# Reshaping a nanobody against a tail fiber assembly protein

The target was a tail fiber assembly protein from Enterobacterales, possibly a single domain of it: ELVADAEQKKQSLIDAAMVNISVIQFKLQAGRKLTQEETTRLNVVLDYIDAVTATDTSIAPDVIWPELPEA

The starting nanobody, numbered sequentially rather than by an antibody scheme, was: QVQLVETGGGLVQPGGSLRLSCTASGFAFNFYNMNWVRQAPGKGLEWLSGITAFIGTTYYADSVKGRFTISRDNAKNTLYLQMNSLQPDDTAVYFCAKEKYFTEEFSPVFENFIWGQGTQVTVSS

Modelled complex:
């Protein structure tokens, strides 16, 4: 149940990160070119998503979550 | 953690076909260019094919053009390689590879790959 709570938090962090880059995602799906600033931001957020995804929830409640750098 | 698991390898007769699958987890699959690479016994790595994120533009080495087809299914987080007209020289371990970073340009460099463990393909009578 503590592990289940940590898994729920993992998913909520990923969902919020996806919202953070939703405009960039729409541009990519439409085949539009990103600016260098947008590309850099996307890679920062993708690195964060990957780090959150890789976080070990089996050690709940002692889980340490990555932080998303602000834009 | 990033995991890439290749399946579909095996023993096949010359002229035969195989379809390799690579199931991805631990990252946002649809944002990354993906690649297939093989290593024949006693040989170096040979890049075979790649496919871009989003638009899905495909690229092939001359050695496999016309025989191999790369595709991806983003809903299943899976990369595919359809291999037709297989010959003994196609015998190798086949690796799925994720590019480390999102890029819009397709310029595969082995140093920027995260690799799966590989699947053996053996083409023999």
């Amino acid at each position: 149940e503590l592990v289940a709570d940590a898994e729920q938090k993992k998913q909520s962090l990923i969902d919020a990160a996806m919202v953070n880059i939703s405009v960039i995602q729409f541009k990519l799906q439409a085949g539009r070119k990103l600016t260098q600033e947008e590309t850099t931001r996307l890679n920062v957020v993708l690195d964060y998503i990957d780090a959150v995804t890789a976080t070990d929830t089996s050690i709940a409640p002692d889980v340490i979550w990555p932080e998303l750098p602000e834009a | 953690q990033v995991q890439l698991v290749e399946t579909g390898g095996g023993l096949v007769q010359p002229g035969g076909s195989l379809r390799l699958s690579c199931t991805a987890s631990g990252f946002a699959f649809n944002f990354y260019n993906m690649n297939w690479v093989r290593q024949a016994p006693g040989k170096g790595l040979e890049w075979l094919s790649g496919i871009t994120a989003f638009i899905g533009t495909t690229y092939y080495a001359d050695s496999v053009k016309g025989r191999f087809t790369i595709s991806r299914d983003n809903a299943k987080n899976t990369l595919y390689l359809q291999m037709n007209s297989l010959q003994p020289d196609d015998t190798a371990v086949y690796f799925c590879a994720k590019e480390k970073y999102f890029t819009e340009e397709f310029s595969p460099v082995f140093e920027n790959f995260i690799w799966g463990q590989g699947t053996q393909v053996t083409v023999s009578s």

All structures and binding outcomes described here were predicted by computer, and none was measured.

## The aromatic residues of CDR1 and CDR3

The first candidate carried F31W/F102N. In the starting binder, F31 of CDR1 lay against target M18, I21, Q25, L42 and L46. F102 of CDR3 nestled among target L28, L34, T39 and L42, and its backbone hydrogen-bonded to target N43.

The pair was predicted to destabilize the complex severely, and the binder could not be placed with confidence. Tryptophan may have been too bulky, or asparagine too polar for a leucine-rich patch, but their effects could not be separated.

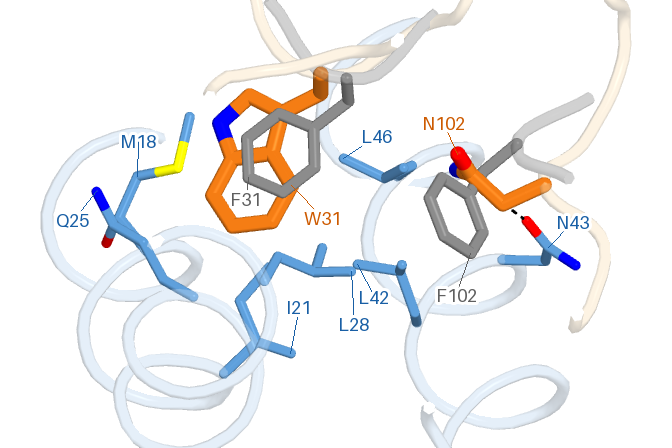
F31W/F102N near target M18, Q25, L28, L42 and L46, with old side chains in gray, new ones in orange and target residues in blue. Only one of the repeated predictions is pictured each time, with dashes for its possible hydrogen bonds; a bond that most other predictions lack is treated as absent in the text.

Next came G26A/Y32F, both in CDR1. Binder G26 grazed target D50 and T53, while Y32 rested on target L46. This candidate was predicted to stabilize the complex and became the running best, carrying both mutations forward.

A26 and F32 touched the same residues as their predecessors, so the contacts did not explain the gain. Dropping the tyrosine hydroxyl may have suited a nonpolar neighbor, or alanine may have stiffened the loop.

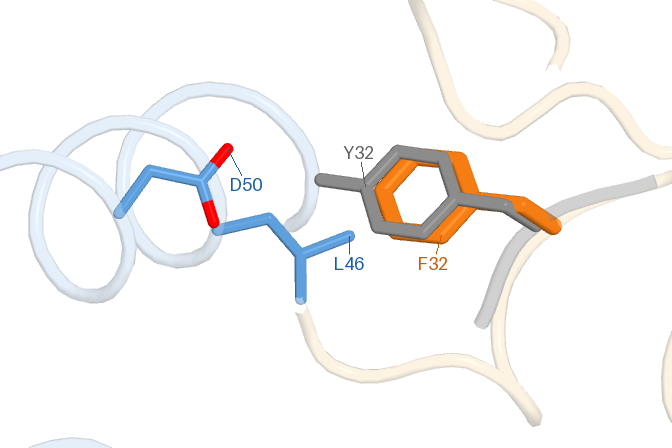
Y32F beside target L46 and D50.

F32V/Y101A shrank two binder side chains: the new ring on target L46, and a CDR3 tyrosine that brushed target N43 and D47. The prediction was a much less stable complex than the running best.

V32 had no consistent contact with the target, and A101 kept only a faint one with target N43. Valine was probably too short to reach the leucine, although losing the tyrosine could also have mattered.

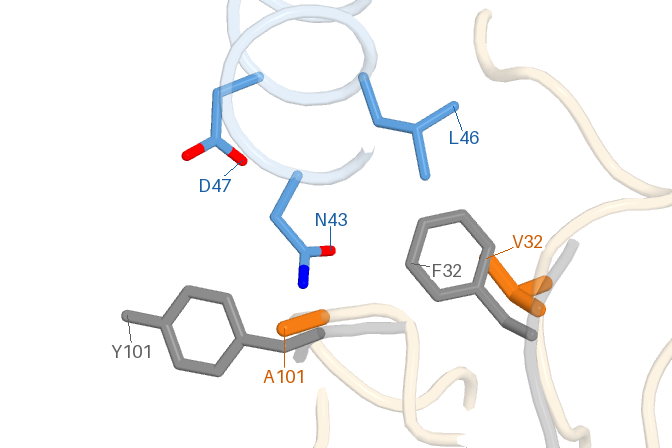
F32V/Y101A with target N43, L46 and D47.

F102E/E104Q changed CDR3 alone. Binder F102 occupied its leucine-rich patch, while E104 lay along target L28, K33 and L34 and hydrogen-bonded to the L34 backbone. Together, the mutations were predicted to destabilize the complex greatly.

No reliable binding arrangement emerged. A charge among leucines was the likelier culprit, since burying a carboxylate strips away its water at considerable cost, but E104Q was never tested alone.

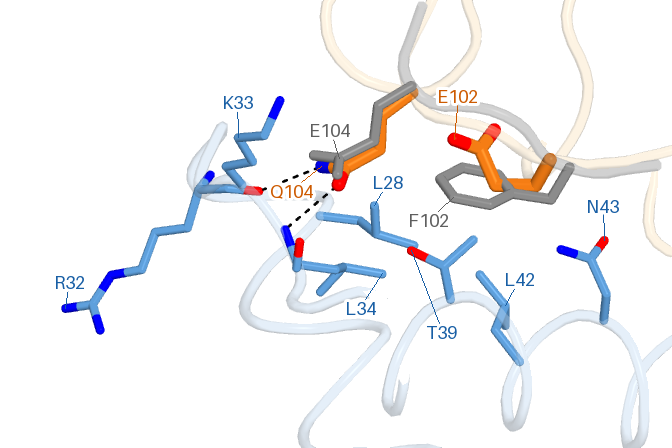
F102E/E104Q among target L28, K33, L34, T39, L42 and N43.

Back in CDR1, N30S/F32P replaced an asparagine that skimmed target Q25 and the phenylalanine on target L46. Predicted stability fell sharply, and the binder's position became uncertain. Proline removes the aromatic ring and restricts the backbone, so it may have distorted the loop that also carries binder F31. The share owed to serine was unknown.

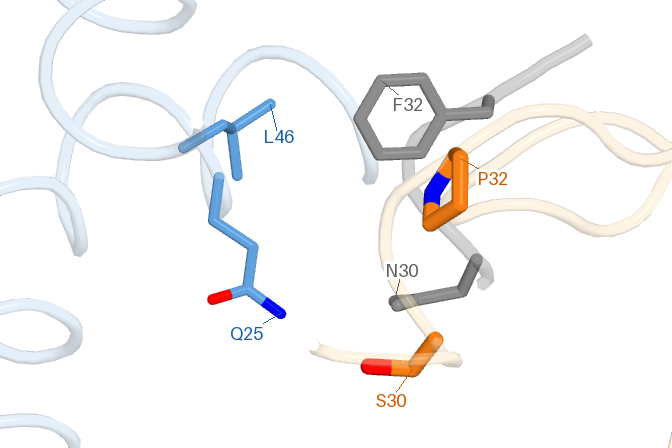
N30S/F32P near target Q25 and L46.

## CDR2 and the neighboring hydrophobic contacts

F54H was a single mutation in CDR2, where the phenylalanine leaned on target L28 and Q29. It was predicted to destabilize the complex by a wide margin, leaving no trustworthy placement of the binder. Histidine is also a flat ring, but smaller and much more polar, which suggested that this position needed a nonpolar surface against the target's leucine.

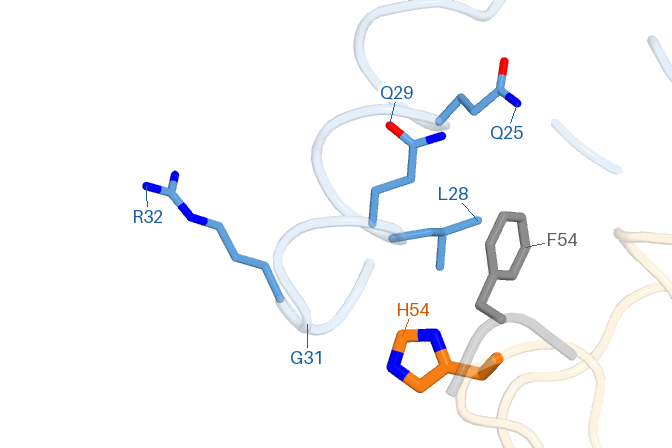
F54H with target Q25, L28, Q29, G31 and R32.

F54M/F102I exchanged two binder rings for nonaromatic hydrophobic side chains, one on target L28 and Q29, the other among target L28, L34, T39 and L42. The modelled complex was far less stable than the running best.

M54 preserved the contacts at its position. I102 touched target L42 and N43 and kept the backbone hydrogen bond, but no longer reached L28, L34 or T39. Binder E104 left target L34 and bonded to the backbone of target Q36, while binder F31 picked up target L28. These shifts hinted that hydrophobicity could not replace the reach and shape of F102, though methionine may have contributed.

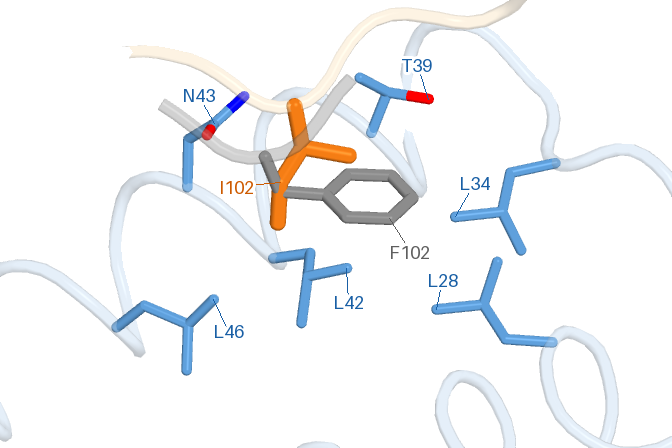
F102I amid target L28, L34, T39, L42, N43 and L46.

F31L altered only the CDR1 ring that spanned target M18, I21, Q25, L42 and L46. It was predicted to destabilize the complex.

L31 retained target M18 and L46 and added I49, but gave up I21, Q25 and L42. Elsewhere, binder I55 met target L28 and binder K98 formed a salt bridge with target D50, while binder E104 lost its hold on target L34. The new contacts apparently could not make up for a broad ring bridging this surface.

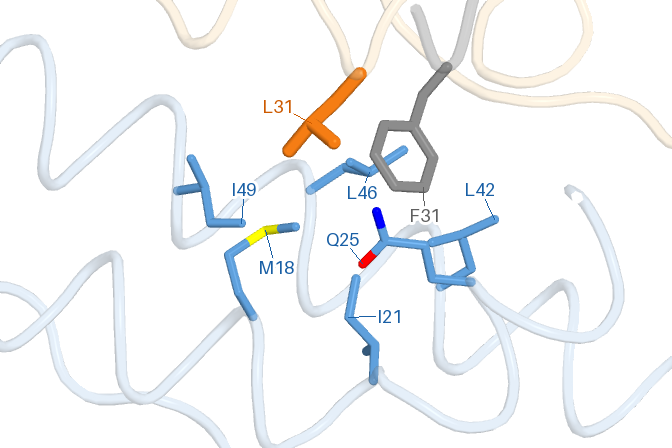
F31L against target M18, I21, Q25, L42, L46 and I49.

## The polar side of CDR3 and the loops beside it

E105D shortened an acidic binder residue that had only glancing contact with target K33. Predicted stability was essentially unchanged, and the running best kept E105. The aspartate made no lasting contact with the target, consistent with a peripheral position that had contributed little.

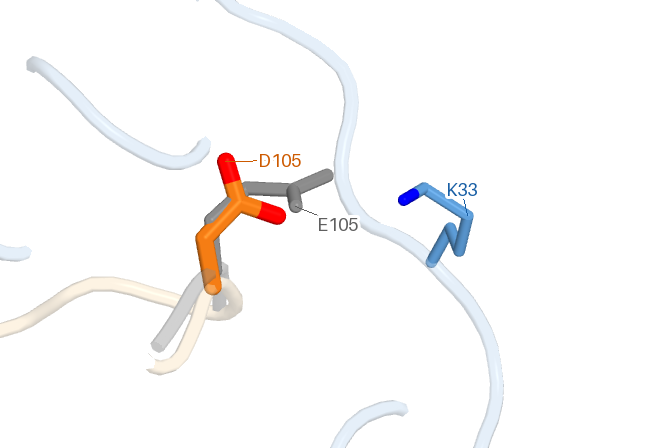
E105D beside target K33.

F54I/Y101R combined a change to the CDR2 ring on target L28 and Q29 with one to the tyrosine at the fringe of target N43 and D47. The combination was predicted to stabilize the complex, and both mutations entered the running best.

I54 still rested on target L28 and Q29, so a ring was not essential there. R101 settled against target N43 and formed a salt bridge with D47. A long, positive side chain reaching an acidic residue offered a plausible source of the gain, but neither mutation was tested separately.

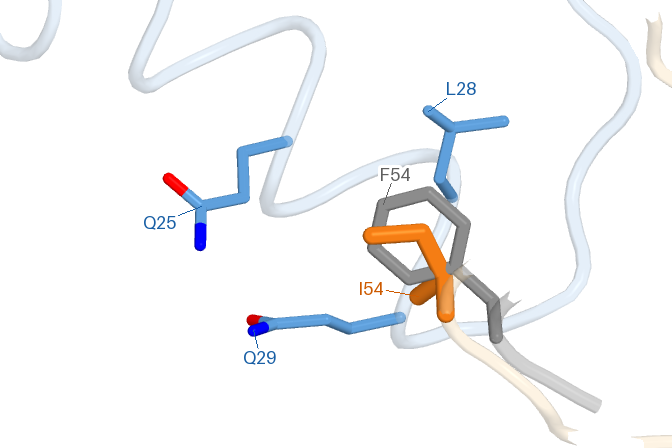
F54I near target Q25, L28 and Q29.

E104S removed the binder glutamate that lay along target L28, K33 and L34 and bonded to the L34 backbone. The complex was predicted to be about as stable as before, and E104 stayed in the running best.

S104 did not engage the target consistently, but binder E105 now made a salt bridge with target K33. That neighbor may have compensated, or the contacts of E104 may have been worth less than they appeared.

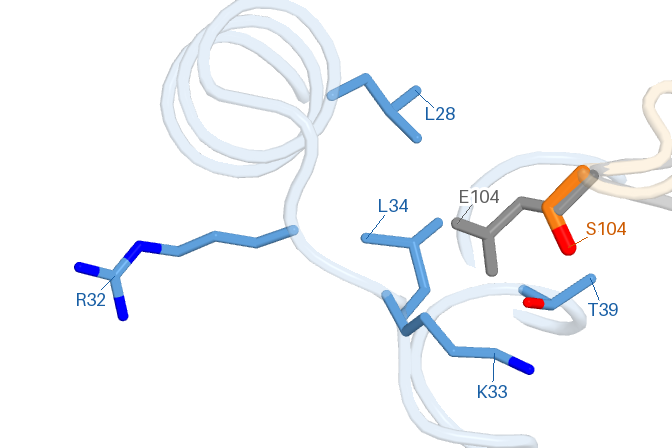
E104S with target L28, R32, K33, L34 and T39.

F27P/F102P put prolines into CDR1 and CDR3. Binder F27 had lightly touched target D50, whereas F102 sat among target L28, L34, T39 and L42. A large destabilization was predicted.

P27 met target I14 and I49, and binder A28 and F31 gained target M18 and L28, respectively. Binder R101 traded its packing against target N43 for a hydrogen bond. P102, however, reached only target L42 and L46 and lost the backbone bond to N43. Proline has neither an aromatic ring nor a backbone NH to donate, which could explain the result, although either proline might have strained its loop.

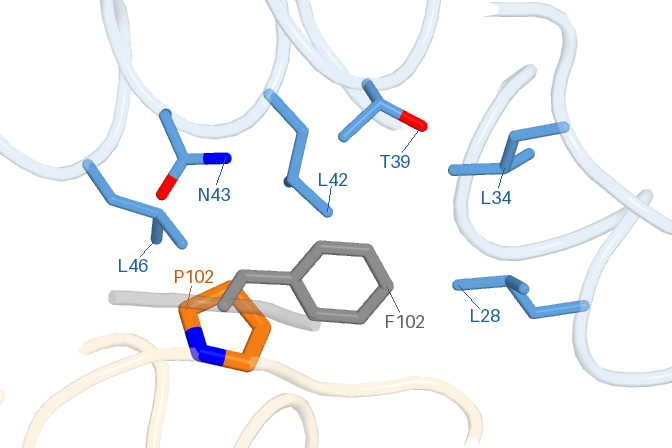
F102P among target L28, L34, T39, L42, N43 and L46.

## Around target L28

I54N/F102T introduced small polar side chains at two binder positions that shared target L28. I54 also touched target Q29, and F102 extended to target L34, T39 and L42. The candidate was predicted to destabilize the complex heavily, with no dependable binding geometry. Both mutations reduced the nonpolar surface available to cover the target's leucines, and either might have been responsible.

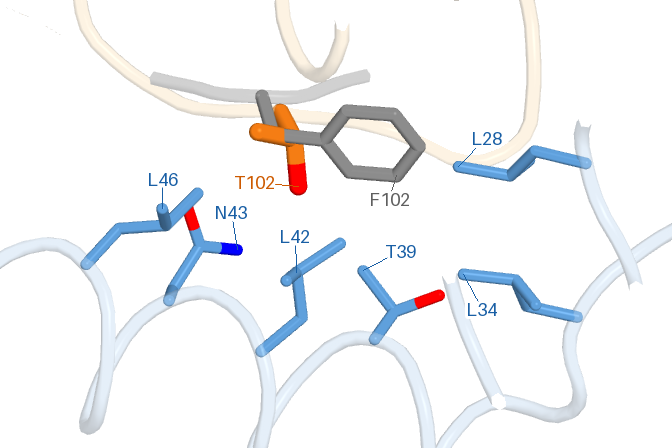
F102T near target L28, L34, T39, L42, N43 and L46.

I54W placed the largest aromatic side chain where isoleucine met target L28 and Q29. Computed stability dropped far below that of the running best.

W54 kept both contacts and added target Q25. Around target L28, binder F31 gained contact and binder E104 lost it. Since phenylalanine and isoleucine had both been accommodated, tryptophan was probably too large to fit without disturbing its neighbors, even though it touched more of the target.

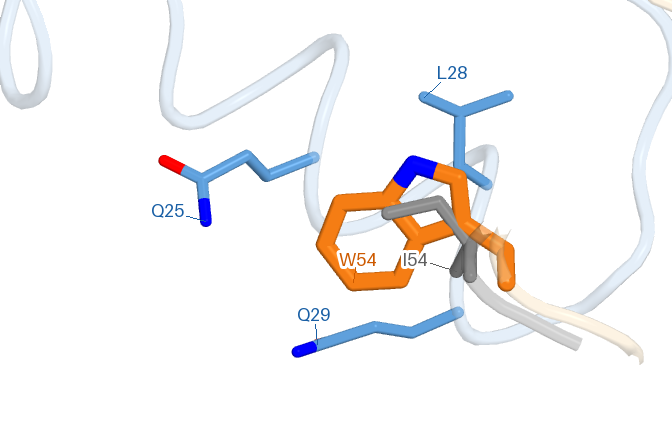
I54W beside target Q25, L28 and Q29.

## The CDR1 and CDR3 flanks

A28K lengthened a CDR1 residue that only just reached target L46. This single mutation was predicted to stabilize the complex and joined the running best.

Binder K28 lay across target M18, L46 and I49. All are hydrophobic, and no new salt bridge appeared, so the benefit probably came from lysine's hydrocarbon stem. That stem can cover a nonpolar patch while its charged tip stays in water.

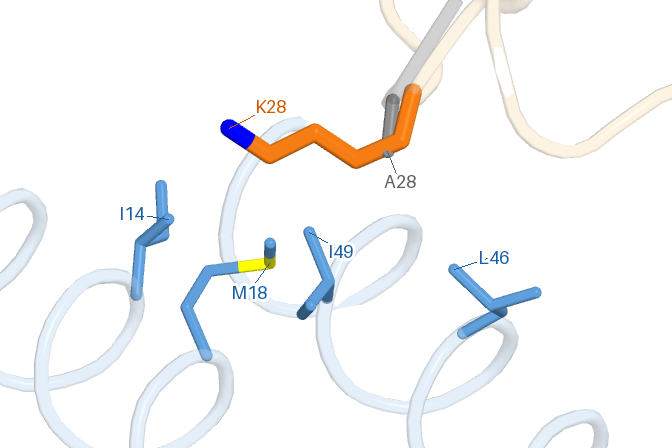
A28K with target I14, M18, L46 and I49.

F32W/F102M enlarged the binder ring on target L46 and put a flexible chain in place of the ring among target L28, L34, T39 and L42. The two were predicted to be strongly destabilizing.

W32 remained on target L46. M102 kept the backbone hydrogen bond and touched target L42, N43 and L46, but missed L28, L34 and T39, as isoleucine and proline had. Binder K28 also lost target M18, and binder E104 lost target L28 and its bond to L34. An incompletely filled patch was a likely cause, perhaps compounded by tryptophan crowding CDR1.

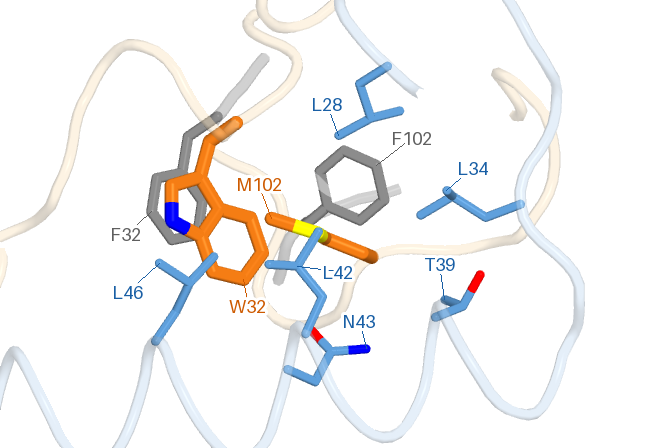
F32W/F102M amid target L28, L34, T39, L42, N43 and L46.

E104W swapped in a large ring for the binder glutamate alongside target L28, K33 and L34. The predicted effect was to destabilize the complex, so the glutamate was retained.

W104 touched target L28, G31, R32 and K33, but neither packed against L34 nor bonded to it. Binder E105 again paired with target K33. Serine had given up the same hydrogen bond at no evident cost, so the trouble more likely lay in fitting tryptophan's bulk against this target loop.

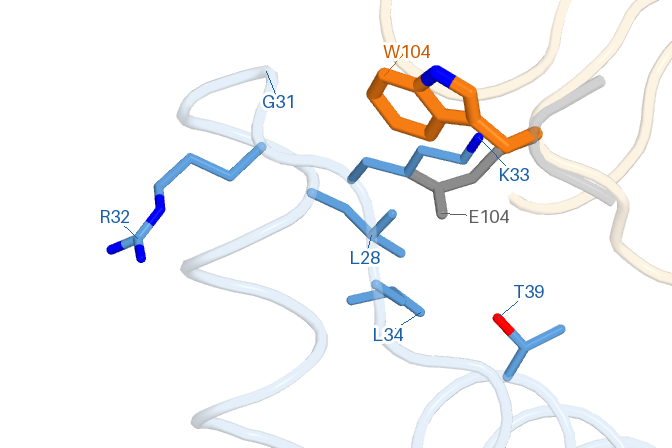
E104W beside target L28, G31, R32, K33, L34 and T39.

## The whole interface

The best design overall carried G26A/A28K/Y32F/F54I/Y101R. It was predicted to form a far more stable complex than the starting nanobody, and its interface was modelled with confidence.

Its sequence was: QVQLVETGGGLVQPGGSLRLSCTASAFKFNFFNMNWVRQAPGKGLEWLSGITAIIGTTYYADSVKGRFTISRDNAKNTLYLQMNSLQPDDTAVYFCAKEKRFTEEFSPVFENFIWGQGTQVTVSS

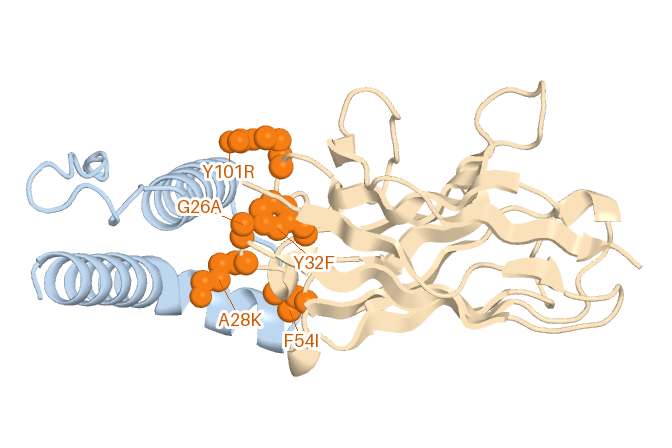
The final complex, with the target in pale blue, the binder in pale orange and side chains that differ from the start as orange spheres.

The predictions favored a binder that covered the target's hydrophobic helical surface with closely fitting side chains. At its center were binder F31, on target M18, Q25, L42 and L46, and binder F102, on target L28, L34, T39 and L42 with a backbone bond to N43. Leucine was a poorer fit at position 31. Every candidate that replaced F102 fared far worse, although each also carried another mutation.

Around that center, the favored binder had phenylalanine at 32 against target L46 and a moderately sized hydrophobic residue, isoleucine or phenylalanine, at 54 against target L28 and Q29. Long side chains suited the edges: lysine at 28 across target M18, L46 and I49, and arginine at 101 paired with target D47. Of the retained mutations, only A28K showed its predicted benefit in isolation. Binder positions 104 and 105 were more forgiving, accepting serine and aspartate, respectively.

The predictions argued against tryptophan at binder positions 54 and 104 and against histidine at 54. With less certainty, because the mutations came in pairs, they also disfavored polar residues at 102, prolines in the contact loops, valine at 32 and larger rings at 31 or 32. Across these candidates, extra contacts tended to improve predicted stability only when the central hydrophobic packing stayed intact.